# Editing a minibinder against a winged helix-turn-helix regulator

The target was a winged helix-turn-helix transcriptional regulator from a Geodermatophilaceae bacterium, possibly one domain of the full protein. The binder was a 65-residue helical miniprotein.

Target sequence: MRRPIGWWLKHLDGLLDLGFEATLGVQDVSRRQWQILNGLSEGTPPSELLASLTVFEESGGVHEALASLVERGWLHSGHRMDRNIGTAPADASDAPPIDATGTSRGETSETPLVELTNEGRRQHARIAEEIRAMRTSVTEGLSADDYRAVVTGLARMAENLERRLARSSR

Starting binder: DTEEDREQARRILRIGREFLSRRDYRKMVEFFEERGLSARQIVRQGRIILEAKLGERAEDLFEER

Modelled complex:
């Protein structure tokens, strides 16, 4: 029995979300962990990344995700310089201390130095490839023209309904 | 900030206006304004904000828009 287009729209939308989440889940990576890895891989300063990820008032999971990534060895906690008082190598240009006892002179502009380790970079690249492969698999068997026709058709149907609804809401 | 940065920041704002709820769009704009972000910062942080809300489909929005 043929299923109506509305059934397919709802079903596919759900499957797209599940496919992305499953890909991360196979890698044992949460969505928040993935967002952190992406932002750091693009060179976003940690303070900007964390602020951006909490614009919509969801902050608790970001800290847990950071801690998990450090525990896995994919991120390195960057306050080694301040925590390792007397560390000889000064070439680590870390910001002043981040702990309460480590208040530095002037502005506490030092962001916790959270950075990708080599392992973190490799794992980020590998997971990004898996996500790309998942996205590519969605259109398997469709030509580029087939895909474009689907998207165009959906847009036209939406426009038709928007016009009908605008006329009815007089 | 270069002219390119300003153009890309306007693009971030257009995407936010089109795809976020009115309330969420206001929150994002207020975030930019409260921090006095430069155009370059709006581009960088706006992409992160939009991706966090819009999920995997946000990547397509940045490629051709």
């Amino acid at each position: 029995m043929r299923r109506p287009i509305g059934w397919w729209l709802k079903h596919l939308d759900g499957l797209l979300d599940l496919g992305f989440e499953a890909t991360l889940g196979v890698q044992d990576v949460s969505r928040r962990q993935w967002q952190i890895l992406n932002g750091l891989s693009e060179g976003t300063p940690p303070s900007e990344l964390l602020a951006s990820l909490t614009v919509f008032e969801e902050s608790g999971g970001v800290h847990e995700a950071l801690a998990s990534l450090v525990e896995r060895g994919w991120l390195h906690s960057g306050h080694r310089m301040d925590r390792n008082i007397g560390t000889a190598p000064a070439d680590a240009s870390d910001a002043p201390p981040i702990d309460a006892t480590g208040t530095s002179r002037g502005e506490t502009s030092e962001t916790p130095l959270v950075e990708l380790t080599n392992e973190g970079r490799r794992q980020h690249a590998r997971i990004a490839e898996e996500i790309r492969a998942m996205r590519t698999s969605v259109t398997e068997g469709l030509s580029a023209d087939d895909y474009r026709a689907v998207v165009t058709g959906l847009a036209r149907m939406a426009e038709n309904l928007e016009r009908r609804l605008a006329r009815s809401s007089r | 900030d270069t002219e390119e940065d300003r153009e890309q920041a306007r693009r971030i704002l257009r995407i936010g206006r089109e795809f976020l709820s009115r309330r969420d769009y206001r929150k994002m704009v207020e975030f930019f304004e409260e921090r006095g972000l430069s155009a370059r910062q709006i581009v960088r942080q706006g992409r992160i904000i939009l991706e966090a809300k819009l999920g995997e489909r946000a990547e397509d929005l940045f490629e051709e828009r």

The site was mostly helical. Target Leu49 and Leu53, with loop residues Val55 and Phe56, offered a hydrophobic surface beside polar Glu48 and Ser52. Another part mixed Leu16 and Phe20 with charged Asp13, Asp17 and Arg135.

All structures and binding changes here were computed, and none was measured.

## 1. Lys27Gln

With Lys27Gln included, the binder was predicted to track the starting design closely. Like the lysine, the glutamine in binder helix 2 lay against target Phe56. It added a hydrogen bond to the target's Val55 backbone without apparent benefit, so the starting sequence remained the working design.

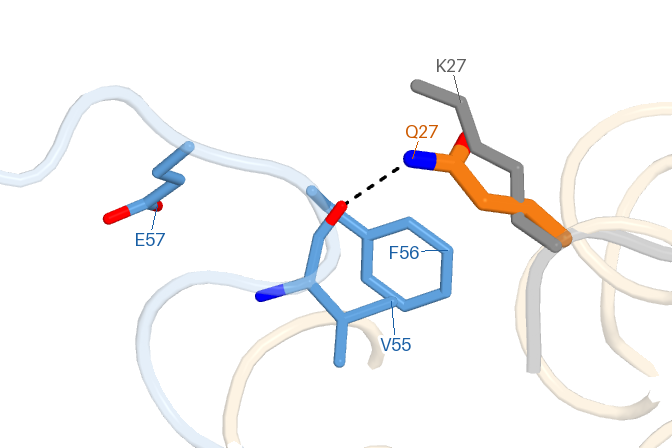
Lys27Gln, with the old side chain gray, the new one orange, and target Val55, Phe56 and Glu57 blue. Here and below, any dashes link polar atoms that lie close in one sampled model; a bond that most other predictions lack is treated as absent in the text.

## 2. Gln41Asp

The Gln41Asp mutant was expected to bind about as well as the working design. Gln41, in binder helix 3, had only grazed target Glu48. Aspartate put a like charge near that glutamate, apparently at little cost, and was not kept.

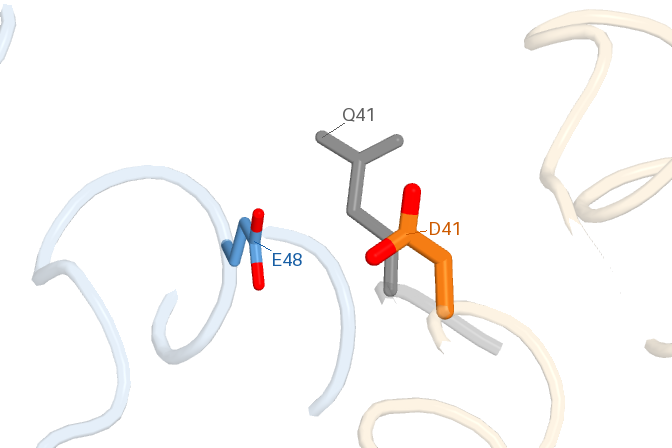
Gln41Asp beside target Glu48.

## 3. Phe31Thr/Arg44Glu/Gln45Lys/Glu56Gln

What these edits produced was far weaker predicted binding. Shrinking binder Phe31 gave up most of its packing on target Ala51 and Val55. Arg44Glu turned a salt bridge with target Glu48 into a like-charge pairing, and Gln45Lys lost a hydrogen bond to target Ser52. Binder Gln56 still met target Phe20. Any of the losses could have contributed, and the set was dropped.

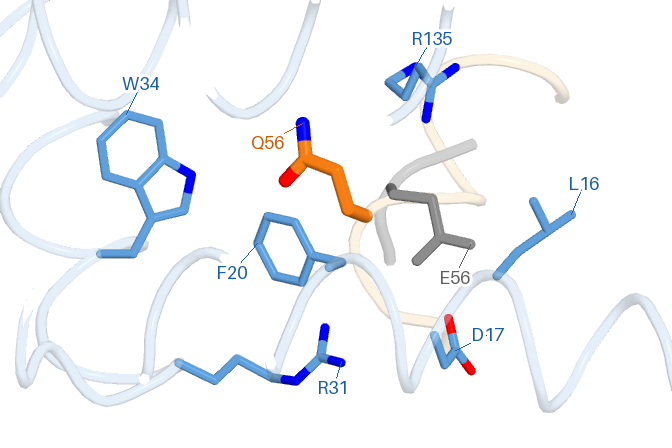
Glu56Gln amid target residues including Phe20, Arg31 and Arg135.

## 4. Gln45Asn

Introduced into the working design, Gln45Asn produced a gain in predicted binding. The glutamine in binder helix 3 had rested against target Glu48 and hydrogen-bonded to target Ser52. Asparagine hydrogen-bonded to both, and binder Phe31 picked up packing on that serine. One methylene less probably placed the amide better between its partners. The edit was carried forward.

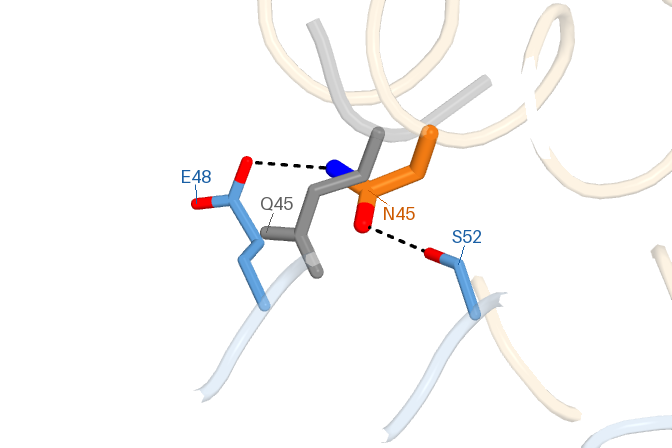
Gln45Asn with target Glu48 and Ser52.

## 5. Lys27Arg

With Lys27Arg as its only new edit, the binder was predicted to underperform the working design. Arginine kept the contact with target Phe56 and added packing and a backbone hydrogen bond at target Val55. These contacts did not explain the loss, and the edit was set aside.

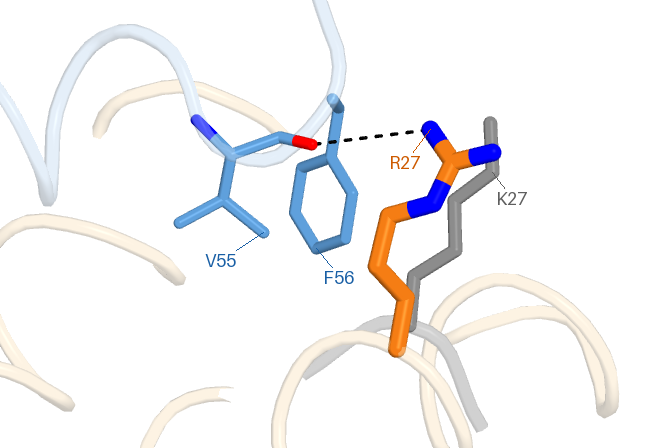
Lys27Arg next to target Val55 and Phe56.

## 6. Asp24Glu/Leu61Phe

This mutant was expected to bind less avidly than the working design. Either acid at binder position 24 leaned on target Phe56, and binder Leu20 gained packing on that ring. Position 61, in binder helix 4, had no lasting target contact before or after. The interface offered no clear cause, and neither edit was kept.

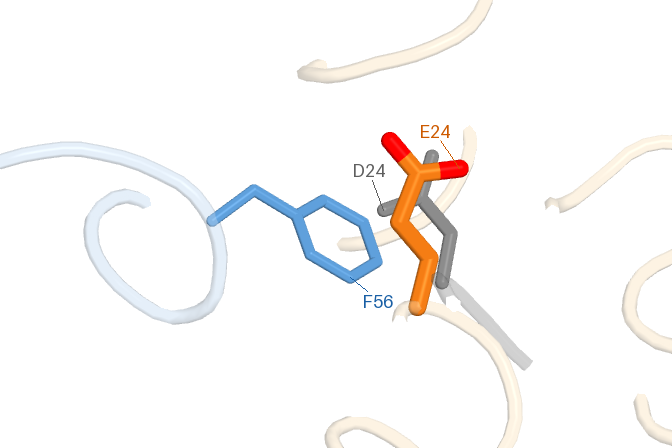
Asp24Glu beside target Phe56.

## 7. Leu20Thr/Glu51Pro/Glu56Gln/Asp60Glu

What this set produced in the model was much weaker binding, and it was discarded. The mutant could not be placed reliably, so its contacts were unknown. Previously, binder Leu20 had brushed target Phe56, the backbone of binder Glu51 had hydrogen-bonded to target Arg31, and binder Glu56 and Asp60 had formed salt bridges with target Arg135. Proline may have distorted helix 3, and losing the charge at 56 may also have hurt.

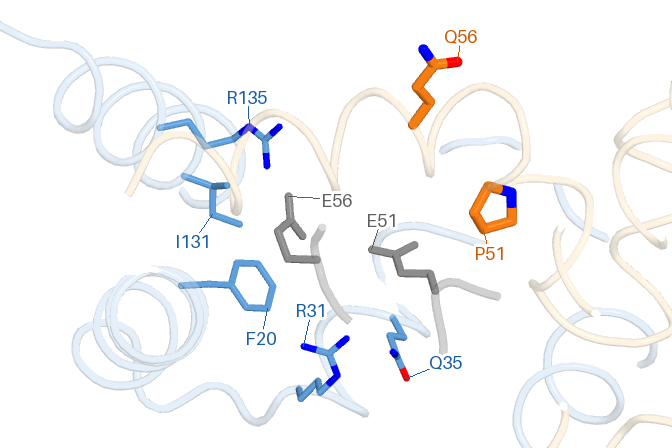
Glu56Gln and Glu51Pro laid onto the earlier design's pose, near target Phe20, Arg31 and Arg135.

## 8. Asp24Thr/Ala52Ile

Introduced into the working design, Asp24Thr/Ala52Ile caused a large loss in predicted binding and left no dependable pose. Binder Asp24 had packed against target Phe56, while Ala52 in helix 3 lightly touched target Arg32, Gln35 and Leu53. A branched isoleucine may not have fitted there, though its effect was not isolated. Both edits were dropped.

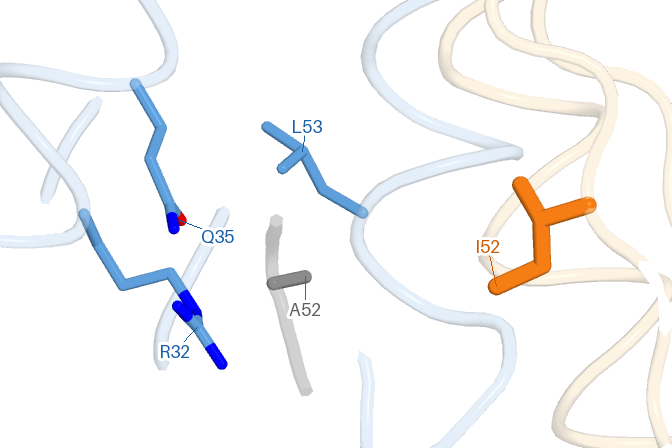
Ala52Ile overlaid on the earlier pose, with target Arg32, Gln35 and Leu53.

## 9. Leu20Phe/Arg44Leu/Glu56Lys/Arg65Met

As long as it carried this set, the binder was predicted to fall far behind the working design. Arg44Leu removed the salt bridge to target Glu48, and Glu56Lys removed one to target Arg135. Binder Phe20 gained packing on target Phe56 and binder Gln41 a hydrogen bond to target Glu48, while position 65 stayed unengaged. The lost charge pairs plausibly outweighed those gains, and nothing was kept.

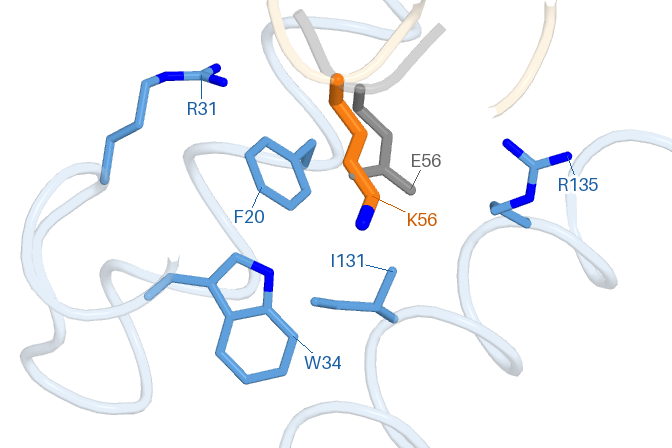
Glu56Lys among target Phe20, Arg31, Trp34, Ile131 and Arg135.

## 10. Asn45Asp/Glu51Asp/Glu56Asn/Asp60Tyr

This mutant was expected to bind far less avidly than the working design and was rejected. No trustworthy complex emerged, leaving only the old contacts to reason from. The edits removed two binder acids that had paired with target Arg135, shortened the residue whose backbone met target Arg31, and put a negative charge where binder Asn45 had bonded to target Glu48. Poorer charge matching was a reasonable suspect.

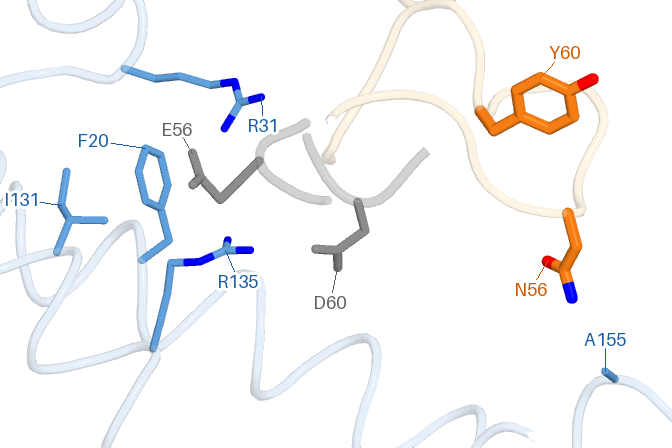
Glu56Asn and Asp60Tyr placed on the earlier pose, with target residues including Phe20 and Arg135.

## 11. Asp24Glu

What Asp24Glu produced alone was essentially unaltered predicted binding, and it was not adopted. The contact with target Phe56 persisted. Binder Arg57 gained packing on target Leu16, while binder Arg44 and Ile48 lost theirs on target Thr44. This suggested that the loss in mutant 6 came from Leu61Phe or from the combination.

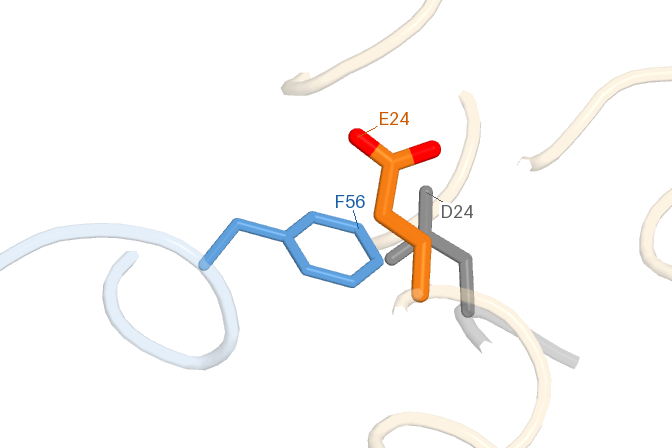
Asp24Glu with target Phe56.

## 12. Lys27Arg/Glu30Arg/Leu37Phe/Glu51Met

Introduced together, these edits produced a gain in computed binding, and all four entered the working design. Binder Arg27 again hydrogen-bonded to the target's Val55 backbone, while position 30 still had no stable contact. Phe37, in a binder loop, now skimmed target Glu48. Binder Met51 grazed target Gln35 but lacked the earlier backbone bond to target Arg31.

Elsewhere, binder Gln41 bonded to target Glu48 and binder Arg57 settled against target Leu16. Since Lys27Arg alone had hurt, the gain presumably needed at least one companion edit, but none could be singled out.

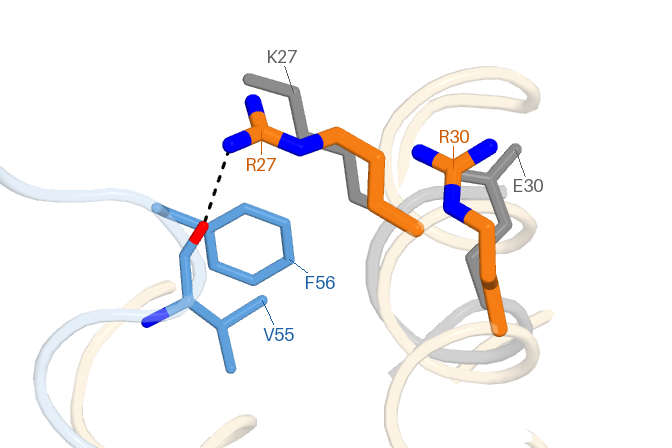
Lys27Arg and Glu30Arg with target Val55 and Phe56.

## 13. Ala52Ile/Glu59Tyr

With this pair included, the binder was predicted to underperform the working design badly, and its placement became uncertain. Binder Ala52 had lightly touched target Gln35, Leu53 and Glu57, and binder Glu59 had just reached target Arg135. A second large loss involving Ala52Ile strengthened the suspicion of crowding, although the tyrosine could also have been responsible. The pair was dropped.

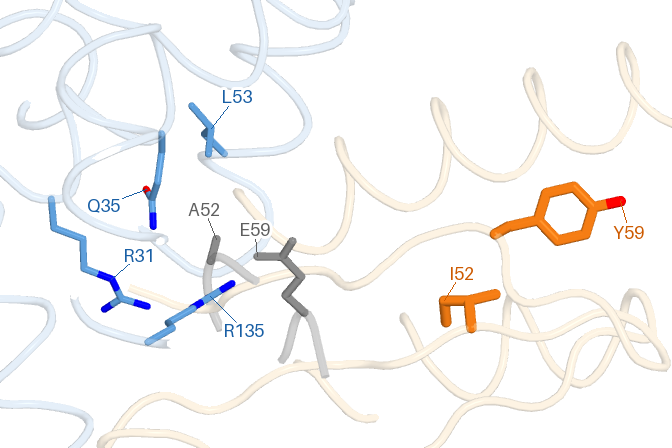
Ala52Ile and Glu59Tyr superimposed on the earlier pose, with target Arg31, Gln35, Leu53 and Arg135.

## 14. Phe37Tyr/Arg57Lys

This mutant was expected to bind more avidly than the working design, and replaced it. Lys57, in binder helix 4, kept the packing on target Leu16 and added salt bridges to target Asp13 and Asp17. Lysine suited that spot, with a hydrocarbon stem for the leucine and a positive tip for the acids. Binder Tyr37 still only brushed target Glu48, so the salt bridges were the likelier explanation, though neither edit was tested alone.

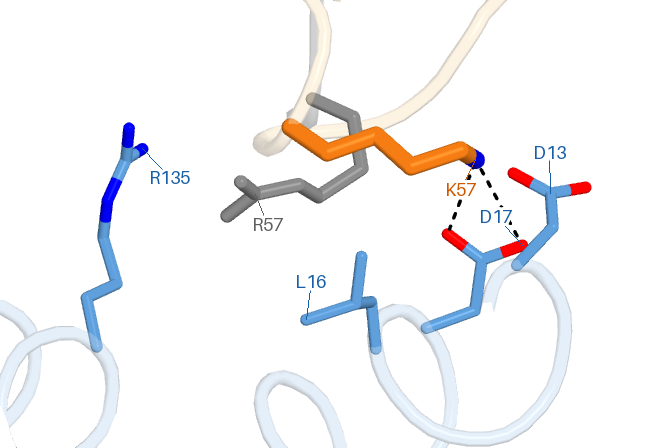
Arg57Lys with target Asp13, Leu16, Asp17 and Arg135.

## 15. Ile48Leu

What Ile48Leu produced was weaker modelled binding. From binder helix 3, isoleucine had packed against target Thr44, Leu49, Ser52 and Leu53. Leucine no longer reached Leu53, suggesting that the position of the branch mattered to the fit. A like-charge approach between binder Glu18 and target Glu162 also disappeared, evidently without compensating. Isoleucine stayed.

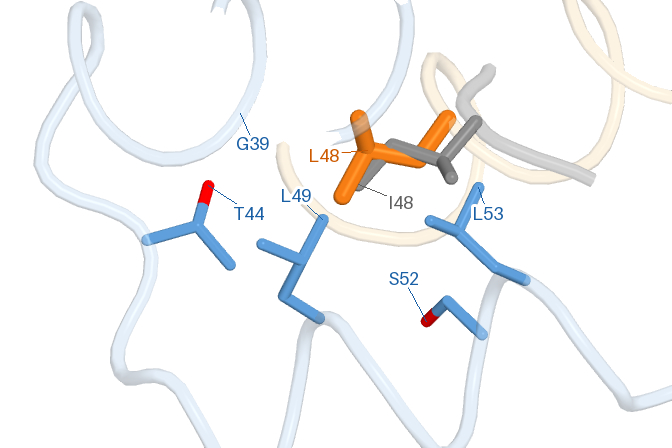
Ile48Leu among target Gly39, Thr44, Leu49, Ser52 and Leu53.

## 16. Leu20Val/Lys53Asn

Introduced into the working design, Leu20Val/Lys53Asn brought a steep loss in predicted binding, with no reliable pose. Binder Lys53 had lain against target Phe56, which binder Leu20 also touched lightly. Shortening both side chains may have left that ring poorly covered. Neither edit was retained.

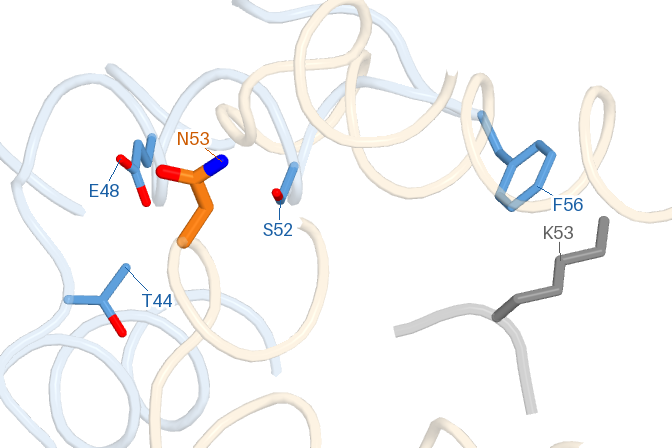
Lys53Asn laid onto the earlier pose, with target Thr44, Glu48, Ser52 and Phe56.

## 17. Asn45Glu/Ile48Arg/Ile49Phe/Lys57Arg

As long as these edits were present, the binder was predicted to trail the working design by a wide margin, so they were discarded. Binder Glu45 bonded to target Thr44 instead of Glu48 and Ser52. Binder Arg48 hydrogen-bonded to target Ser52 but lost packing on target Thr44 and Leu53. Binder Arg27, Gln41 and Arg44 also lost contacts, although Tyr37 gained a hydrogen bond to target Glu48.

Binder Phe49 and Arg57 kept their predecessors' partners, so the salt bridges at 57 were not unique to lysine. Positions 45 and 48 seemed the likeliest sources of trouble.

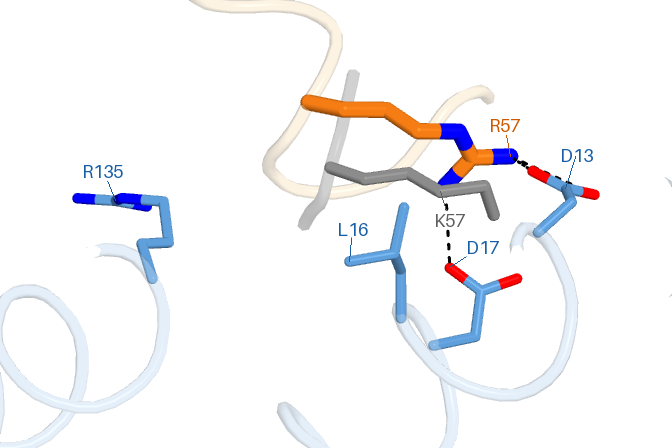
Lys57Arg with target Asp13, Leu16, Asp17 and Arg135.

## The final design and what the target wants

Mutant 14 was the best overall, with far better predicted binding than the start. It carried Lys27Arg/Glu30Arg/Leu37Tyr/Gln45Asn/Glu51Met/Arg57Lys.

Final binder: DTEEDREQARRILRIGREFLSRRDYRRMVRFFEERGYSARQIVRNGRIILMAKLGEKAEDLFEER

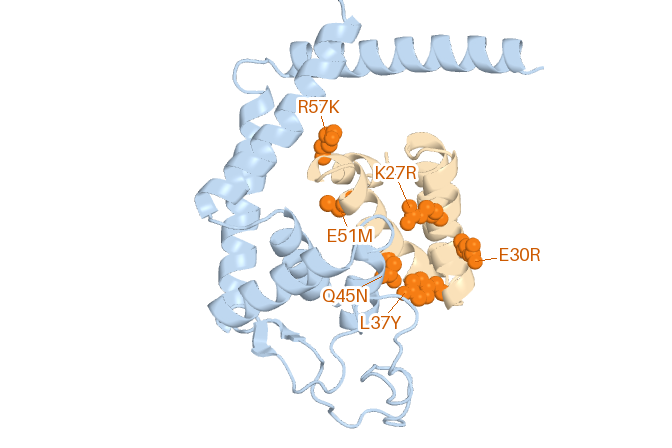
The final complex, with the target pale blue, the binder pale orange and side chains that differ from the start as orange spheres.

The predictions favored a closely fitted hydrophobic face. Binder Ile48 reached target Leu49 and Leu53, binder Phe31 and Ile49 covered target Val55, and binder Asp24, Arg27, Ile49 and Lys53 gathered around target Phe56. Beside this face, they favored a short amide at binder position 45 for target Glu48 and Ser52, the only gain traced to a single edit. Binder Gln41 also bonded to that glutamate, and the backbone at binder Met51 and Ala52 bonded to target Arg31.

On helix 4, the favored design matched the target's charges, with Lys57 facing target Asp13 and Asp17, and Glu59 and Asp60 facing target Arg135. Binder Glu56 rested on target Phe20.

The predictions argued against leucine at binder position 48, and against Lys27Arg on its own despite its extra contacts. More tentatively, because these edits came in groups, they disfavored bulk at 52, proline at 51, shorter side chains at 31 or 53, acids at 44 or 45, arginine at 48, and removing the acids of helix 4.